Antibody recognition of a ribonuclease P protein

The target is the protein component of ribonuclease P, the enzyme that trims transfer RNA precursors, from the Microgenomates group.

Target sequence: MMLRKENRLTKRVDFQKVLKQGKMVQGRLFSLSFLKSPEDFQPKFGIIVSNKISKRAVARNRIRRLLREAIRKSLVRAPRGSIFVLLTKKSALEAKSNQVEDDLKYMFSKCGI

The binder is an antibody Fv.

Starting sequences: VH: QVQLQQSGTELMRPGASVKISCKAFGYTFTDYLMNWMKQRPGQGLDWIGYIFPIVDLVTNNRKFKGKATLTVDRSSSTAYMELSSLTSEDSAVYYCARSDYEDYALDYWGQGTLVTVSA VL: DIVLTQSPTYLAVSLGQRATISCRASESIDENDGGFLHWYQQKPGQPPKLLIYRASNLESGIPARFSGSGSRTDFTLTINPVETDDVATYYCQQASIHSQTFGSGTKLEIK

Computed backbone of the complex, before any changes:
């Protein structure tokens, strides 16, 4: 299931801004870049799954689905005006849903969330 | 099978501009960062910057801002670096090298391009 | 910006002996913050070649006599035993999404 529109980071310039200026934290399955804006909006998430993870679109879409589900469960924790970009590591290829959830919770805690 | 092939030697005059190419083979070009390094004769390595094609992110070493412009052509899997307002300080071997966003290690390097700037 | 200071600048080692190269960072390099330390070998007329990534991981195809250790600000490359093929200049590198810095270099020779 896709994230609601207000929770999706879609513009390339916004990905660039978060990756350039955000606080980077490392999980086992992902890297997370976090930027807090003074503006008031719903928390937004961008997800990068490159072809280096898998050439198969089915495998990449599975990872996106698992991460979106984890994000939805943790959405209440994300502050308004926050922007997140998640970079997928090769280790995520065989991940189970609970491992993705735990990795996101860990990275949120490292961001002080 | 991964290979980075750089354009040939450039003999340039002060004040000119030069554009160096780096063509990638054996991997999906847009999946990796493409970095550029400068090495003057008998000297160490300076990181110039990278481009990350997935999101068109360009990150430059502050030392080279305004000197080096990094671009890519996805259709030909080729990275470019343009050096402007050349001086003798720009005489060096320039390398392209790819890296991975997981650890940024430079695992494959081009053969280098010699740029010589003389009056 | 992080400064990487290598020591010694020049290292002469007898064939079959141990070579030890130090890399000291002006700021802590922490993988939890997305900073990584790598080692490269460069022979005359060639581009650098990756030896060790993330301080201690041997790159595929590199002989096991190369090893890396260390953390935070103090890192070490060890070559044991040194062979004639190891005559080269060695560089450490700090790398992150934001910036990258190379060490000053260590030239290894056989005495």
């Amino acid at each position: 299931m896709m994230l609601r529109k207000e929770n999706r980071l879609t513009k390339r310039v916004d990905f660039q801004k978060v990756l350039k200026q955000g606080k980077m934290v490392q999980g086992r399955l992902f890297s997370l870049s976090f930027l807090k804006s003074p503006e008031d909006f719903q928390p937004k998430f961008g997800i990068i799954v490159s072809n280096k993870i898998s050439k198969r679109a089915v495998a990449r879409n599975r990872i996106r689905r698992l991460l979106r589900e984890a994000i939805r469960k943790s959405l209440v924790r994300a502050p308004r005006g926050s922007i997140f970009v998640l970079l997928t590591k090769k280790s995520a290829l065989e991940a189970k849903s609970n491992q993705v959830e735990d990795d996101l919770k860990y990275m949120f805690s490292k961001c002080g969330i | 099978q991964v290979q980075l092939q750089q354009s040939g030697t450039e003999l340039m005059r002060p004040g000119a501009s030069v554009k160096i190419s780096c063509k990638a083979f054996g991997y999906t070009f847009t999946d990796y960062l493409m970095n550029w390094m400068k090495q003057r004769p008998g000297q160490g390595l300076d990181w110039i910057g990278y481009i990350f094609p997935i999101v068109d992110l360009v990150t430059n070493n502050r030392k080279f801002k305004g000197k080096a412009t990094l671009t890519v052509d996805r259709s030909s899997s080729t990275a470019y670096m343009e050096l402007s307002s050349l001086t003798s300080e720009d005489s060096a071997v320039y390398y392209c090298a790819r890296s991975d966003y997981e650890d940024y290690a430079l695992d494959y390097w081009g053969q280098g391009t010699l740029v010589t700037v003389s009056a | 910006d992080i400064v990487l200071t290598q020591s010694p600048t020049y290292l002469a080692v007898s064939l079959g002996q141990r070579a030890t190269i130090s890399c000291r960072a002006s700021e802590s390099i922490d993988e939890n913050d997305g900073g990584f330390l790598h080692w490269y070998q460069q022979k005359p007329g060639q581009p650098p070649k990756l030896l060790i990534y993330r301080a201690s991981n041997l790159e595929s195809g590199i002989p096991a006599r190369f090893s890396g250790s260390g953390s935070r600000t103090d890192f070490t490359l060890t070559i044991n035993p040194v062979e004639t093929d190891d005559v080269a200049t060695y560089y450490c590198q700090q790398a992150s999404i934001h910036s990258q810095t190379f060490g000053s270099g260590t030239k290894l020779e056989i005495k």

The site is rich in positive charge. It spans a helix from Arg12 to Gln21, the following strand through Gln26, and the segments Ile48 to Ile53 and Leu87 to Lys90. Binder residues carry H: for the heavy chain or L: for the light chain, target residues have no prefix, and numbering is sequential along each chain. All structures and outcomes are computed, and none has been confirmed by experiment. Each variant is made from, and compared with, the best design so far.

1. H:P53I replaces a proline in CDR-H2 that has no steady contact with the target. The change is predicted to improve binding and is carried forward. The isoleucine also makes no steady contact, but neighboring H:Phe52 now packs against Leu19, while H:Val58 loses a backbone hydrogen bond to Lys20 and H:Tyr101 loses its packing on Lys52. Removing the proline ring may let the loop settle differently, an indirect effect.

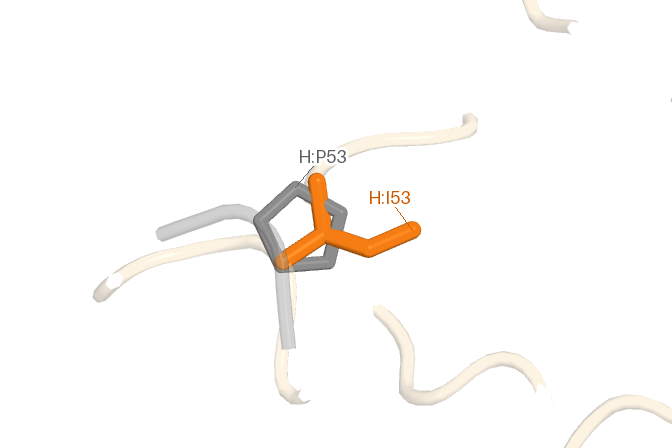
The site of H:P53I, with no target residue near enough to draw; close-ups show old side chains in gray, new ones in orange and target residues in blue. Each close-up shows one of several predicted models, with close polar atoms joined by dashes; a bond that most other predictions lack is treated as absent in the text.

2. H:E102D/L:N32F alters CDR-H3 and CDR-L1. H:Glu102 forms a salt bridge with Lys52, packs on Lys89 and hydrogen-bonds to the Lys90 backbone, while L:Asn32 pairs backbone to backbone with Gln26. The variant is a poorer predicted binder and is set aside. The phenylalanine preserves the backbone bond, but the aspartate retains only the salt bridge. Being a methylene shorter, it probably cannot reach Lys89 and Lys90, although the two changes are not separated.

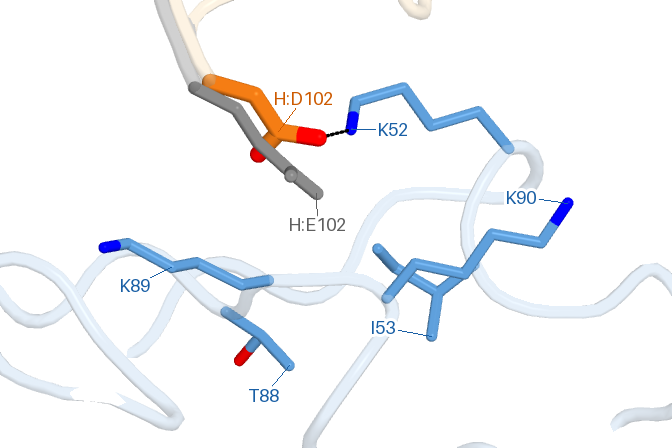
H:E102D with target residues Lys52, Ile53, Thr88, Lys89 and Lys90.

3. H:I54S changes a CDR-H2 residue that rests against Ile48. The calculation disfavors it, and the isoleucine stays. Serine leaves Ile48 and only grazes Arg12; H:Tyr101 gains packing on Ser50 as H:Asp31 loses it. A small polar side chain seems a poor substitute for one that covers a hydrophobic patch.

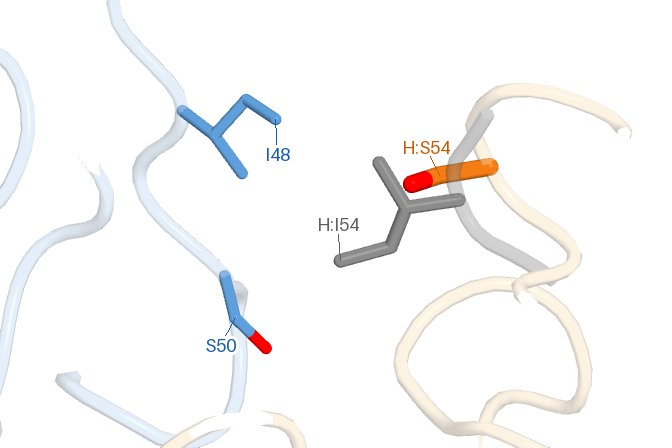
H:I54S with target residues Ile48 and Ser50.

4. H:F52I/H:D56Y/H:E102W/L:G34T touches three loops. H:Phe52 packs on Leu19 and Leu87, H:Asp56 has a salt bridge to Arg12 and a backbone bond to Gln16, H:Glu102 engages Lys52, Lys89 and Lys90, and L:Gly34 brushes Gln26. The combination is expected to hurt greatly and is dropped. No reliable binding arrangement emerges. Losing two acids opposite a basic surface, along with an aromatic contact, is a plausible cause, but no single change can be blamed.

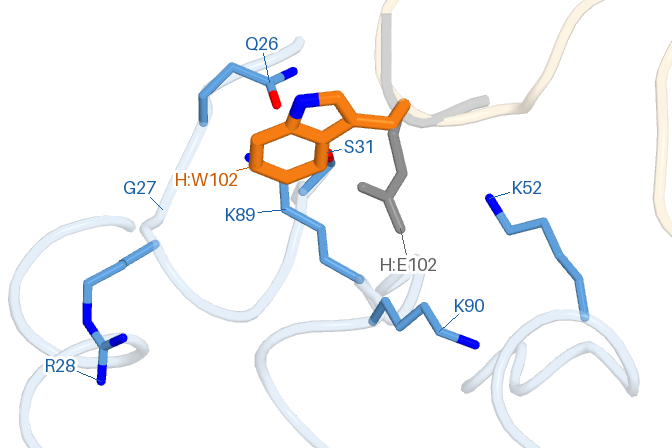
H:E102W, laid onto the earlier design's pose, with nearby target residues including Gln26, Arg28, Lys52, Lys89 and Lys90.

5. H:D31N/H:F52L pairs two modest substitutions. H:Asp31, in CDR-H1, lies against Ser50 and Asn51 and hydrogen-bonds to the backbone of Asn51 and Lys52; H:Phe52 covers Leu19 and Leu87. This is a far poorer predicted binder and is not kept. The model cannot place it with confidence. Leucine may fail to fill the space of the flat ring, and the lost charge at H:31 may contribute.

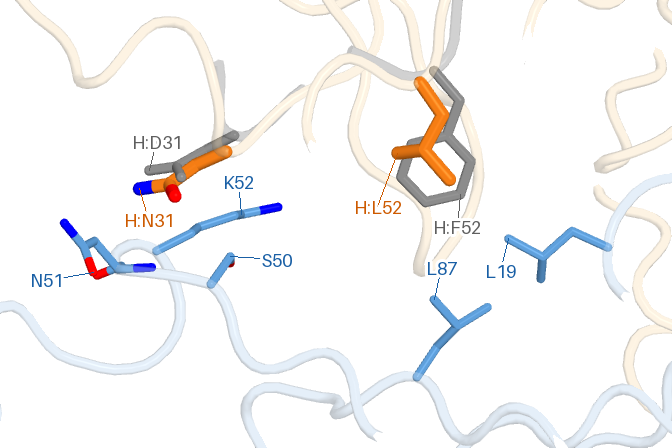
H:D31N/H:F52L with target residues Leu19, Ser50, Asn51, Lys52 and Leu87.

6. H:D31G/L:D33L removes the aspartate that binds along Ser50 to Lys52 and another, in CDR-L1, that makes only glancing contact with Met24. The calculation favors the pair, which becomes the best design so far. Glycine merely skims Ser50 and Lys52, leucine remains at the edge of Met24, and H:Tyr101 packs on Lys52 again. These contacts do not readily explain the gain, but they suggest that the hydrogen bonds of H:Asp31 are dispensable.

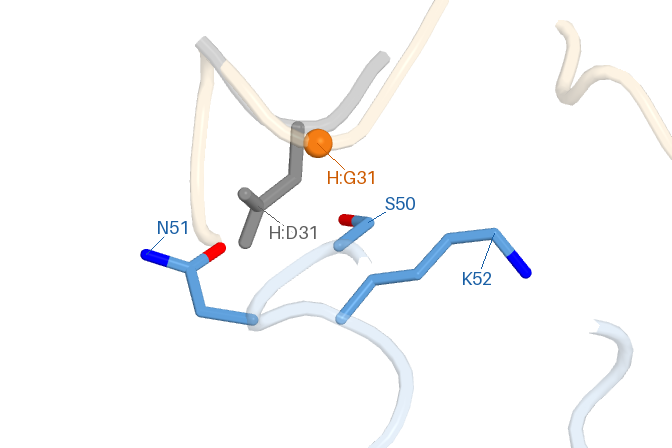
H:D31G with target residues Ser50, Asn51 and Lys52.

7. H:G31T/H:D56E/H:E102D/L:H98R changes the lightly touching H:Gly31, the acids facing Arg12 and Lys52, and a CDR-L3 histidine bonded to the backbone of Lys20 and Gly22. The set is predicted to impair binding severely and is discarded. Threonine packs on Ser50 and Asn51, displacing H:Ile54 from Ser50, while H:Glu56 and L:Arg98 keep their predecessors' polar bonds. H:Asp102 again misses Lys89 and Lys90. That recurring loss is one suspect, and a new positive charge beside Lys20 is another.

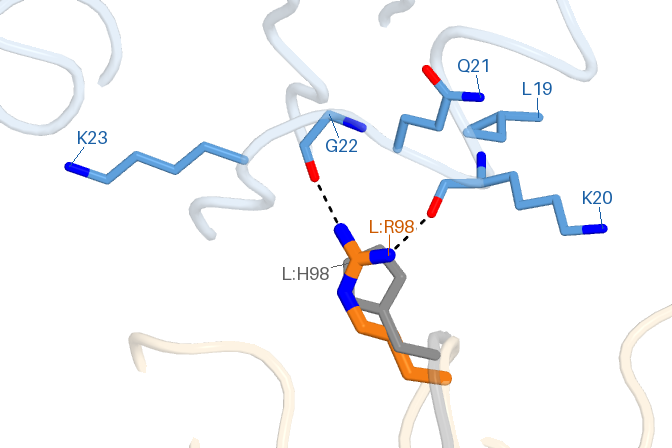
L:H98R with the target stretch from Leu19 to Lys23.

8. H:T28S/H:G31D/L:N32T/L:E59Q restores the aspartate at H:31, where glycine has little contact. H:Thr28 packs on Asn51, L:Asn32 bonds to the Gln26 backbone, and L:Glu59 has no steady partner. The result is a better predicted binder, and all four changes are kept. H:Asp31 hydrogen-bonds to Ser50 and the Asn51 backbone and packs on Asn51 and Lys52. L:Thr32 keeps the Gln26 bond and adds one to Lys110. Neither H:Ser28 nor L:Gln59 holds a steady contact, and H:Phe52 slips off Leu19. The added hydrogen bonds probably outweigh the lost packing, though no change is tested alone.

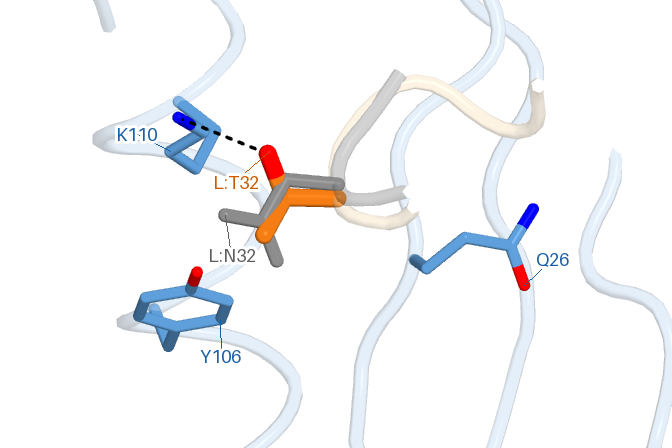
L:N32T with target residues Gln26, Tyr106 and Lys110.

9. H:D31Y/L:I97F puts aromatic rings in place of the aspartate bonded to Ser50 and Asn51 and a CDR-L3 isoleucine lying on Leu19 and Met24. The calculation strongly disfavors the variant, so neither change is retained. Phenylalanine keeps both hydrophobic partners, and tyrosine packs on Ser50 and Asn51 with a backbone bond to Ser50. Elsewhere, H:Ile54 leaves Ile48, H:Glu102 loses its salt bridge and L:Thr32 loses Lys110. Such scattered losses suggest that the extra bulk shifts the whole interface.

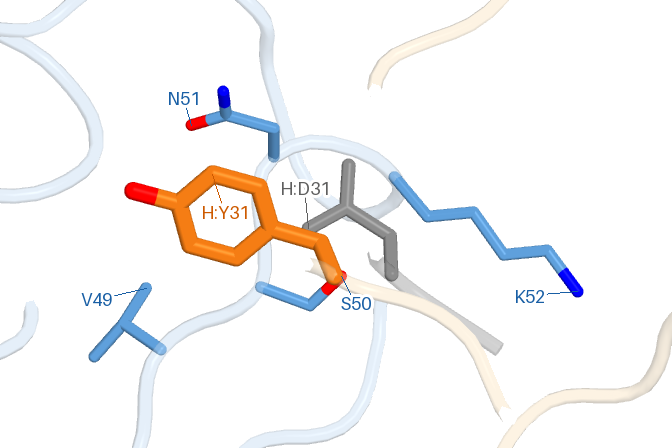
H:D31Y with target residues Val49, Ser50, Asn51 and Lys52.

10. L:G34D adds a side chain where CDR-L1 only brushes Met24 and Gln26. Predicted binding is essentially unchanged, and glycine remains. The aspartate packs on Met24 and hydrogen-bonds to Gln26, with further packing by H:Phe52 on Leu19 and L:His98 on Lys20. The cost of stripping water from a carboxylate may offset these gains.

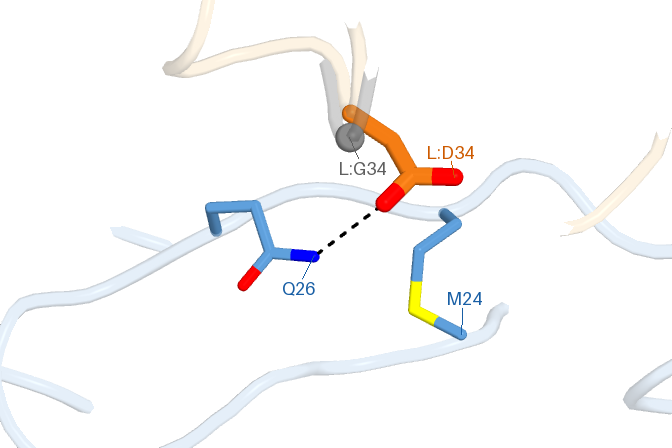
L:G34D with target residues Met24 and Gln26.

11. H:Y101R/L:G34L alters the same glycine and a CDR-H3 tyrosine that packs on Ser50, Lys52, Leu87 and Thr88 and bonds to the Thr88 backbone. The pair is expected to hurt badly and is abandoned. The prediction yields no trustworthy complex. Arginine would trade a well-seated ring for a positive charge near Lys52, a likely cause, although the leucine may share responsibility.

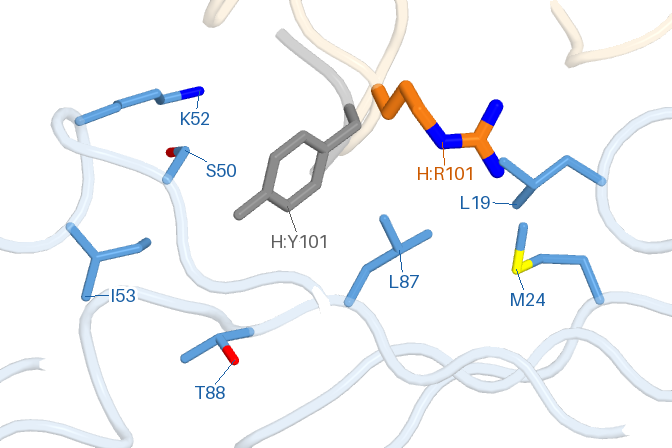
H:Y101R with nearby target residues including Ser50, Lys52, Leu87 and Thr88.

12. H:D31V/H:F52H replaces the aspartate bonded to Ser50 and Asn51 and the phenylalanine resting on Leu87. Binding is predicted to be greatly impaired, and the best design so far stands. Again the placement is uncertain. Valine cannot form the aspartate's side-chain bonds, and histidine is more polar than phenylalanine. Every variant lacking H:Phe52 loses a dependable pose, which points to this ring, though it is never changed alone.

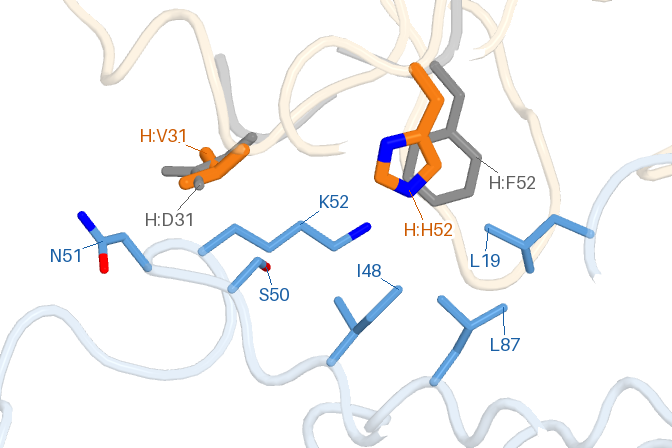
H:D31V/H:F52H with target residues Leu19, Ile48, Ser50, Asn51, Lys52 and Leu87.

13. H:D56E/H:L57M lengthens two CDR-H2 side chains. At this stage H:Asp56 makes only its backbone bond to Gln16, and H:Leu57 lies across Gln16, Leu19 and Lys20. The calculation is indifferent to the pair, which is not adopted. Glutamate adds a salt bridge to Arg12, methionine keeps the leucine's partners, and H:Arg74 no longer sits near the like charge of Arg12. A salt bridge between flexible side chains may simply be worth little here.

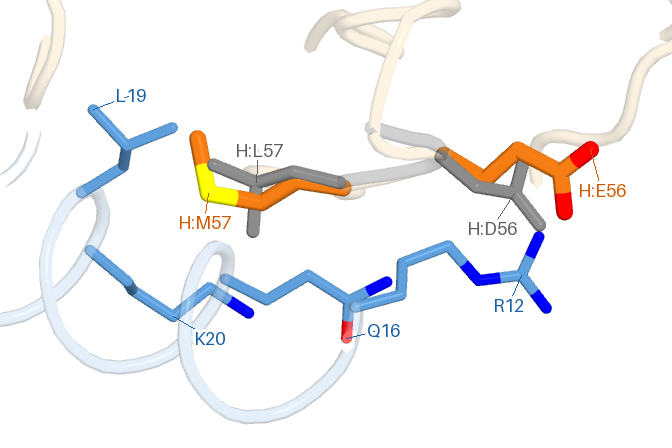
H:D56E/H:L57M with target residues Arg12, Gln16, Leu19 and Lys20.

14. L:T32S removes a methyl group from the residue bonded to Gln26 and Lys110. It is expected neither to help nor to hurt, and threonine is retained. Serine makes both bonds, suggesting that the backbone and hydroxyl do the work.

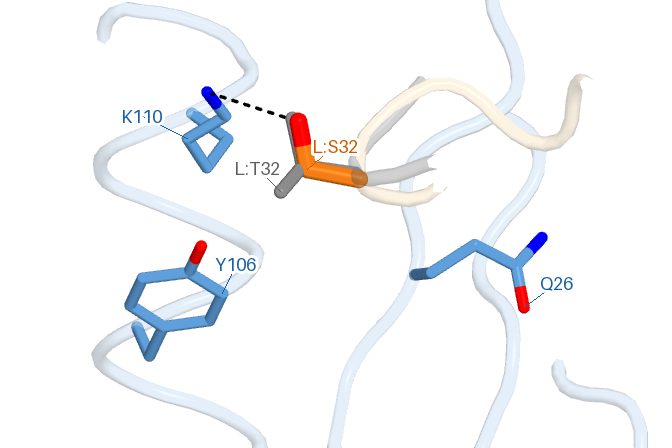
L:T32S with target residues Gln26, Tyr106 and Lys110.

The best design overall is variant 8, which differs from the start by H:T28S/H:P53I/L:N32T/L:D33L/L:E59Q. It is a far better predicted binder, with a confidently modelled interface.

Final sequences: VH: QVQLQQSGTELMRPGASVKISCKAFGYSFTDYLMNWMKQRPGQGLDWIGYIFIIVDLVTNNRKFKGKATLTVDRSSSTAYMELSSLTSEDSAVYYCARSDYEDYALDYWGQGTLVTVSA VL: DIVLTQSPTYLAVSLGQRATISCRASESIDETLGGFLHWYQQKPGQPPKLLIYRASNLQSGIPARFSGSGSRTDFTLTINPVETDDVATYYCQQASIHSQTFGSGTKLEIK

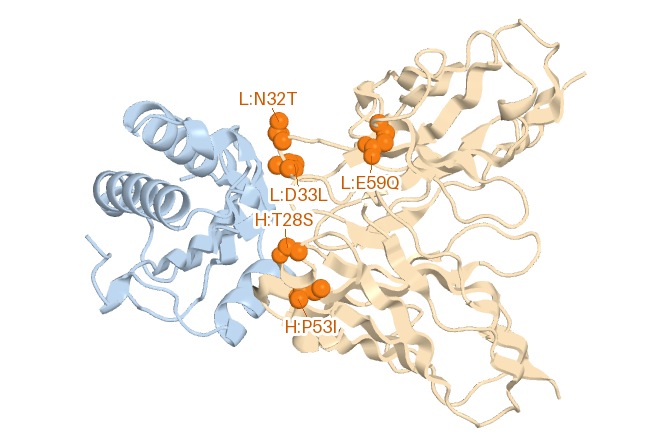
The final complex, with the target in pale blue, the binder in pale orange and side chains that differ from the start as orange spheres.

Against this target, the predictions favor hydrophobic cover of Leu19, Met24, Ile48 and Leu87, framed by polar bonds. H:Ile54 has the most direct support, while variants with several changes point to phenylalanine at H:52 and tyrosine at H:101. H:Leu57 and L:Ile97 complete the packing. The polar rim appears to want glutamate's charge and reach at H:102, a small hydroxyl side chain at L:32, and aspartate at H:31, where glycine is also tolerated. Behind the interface, isoleucine is favored over proline at H:53.

The predictions argue against shrinking H:54 and, less directly, against shortening H:102, putting branched or bulky residues at H:31, or bringing arginine near the target's lysines. Extra polar contacts from L:34 or H:56 bring no evident gain in predicted binding.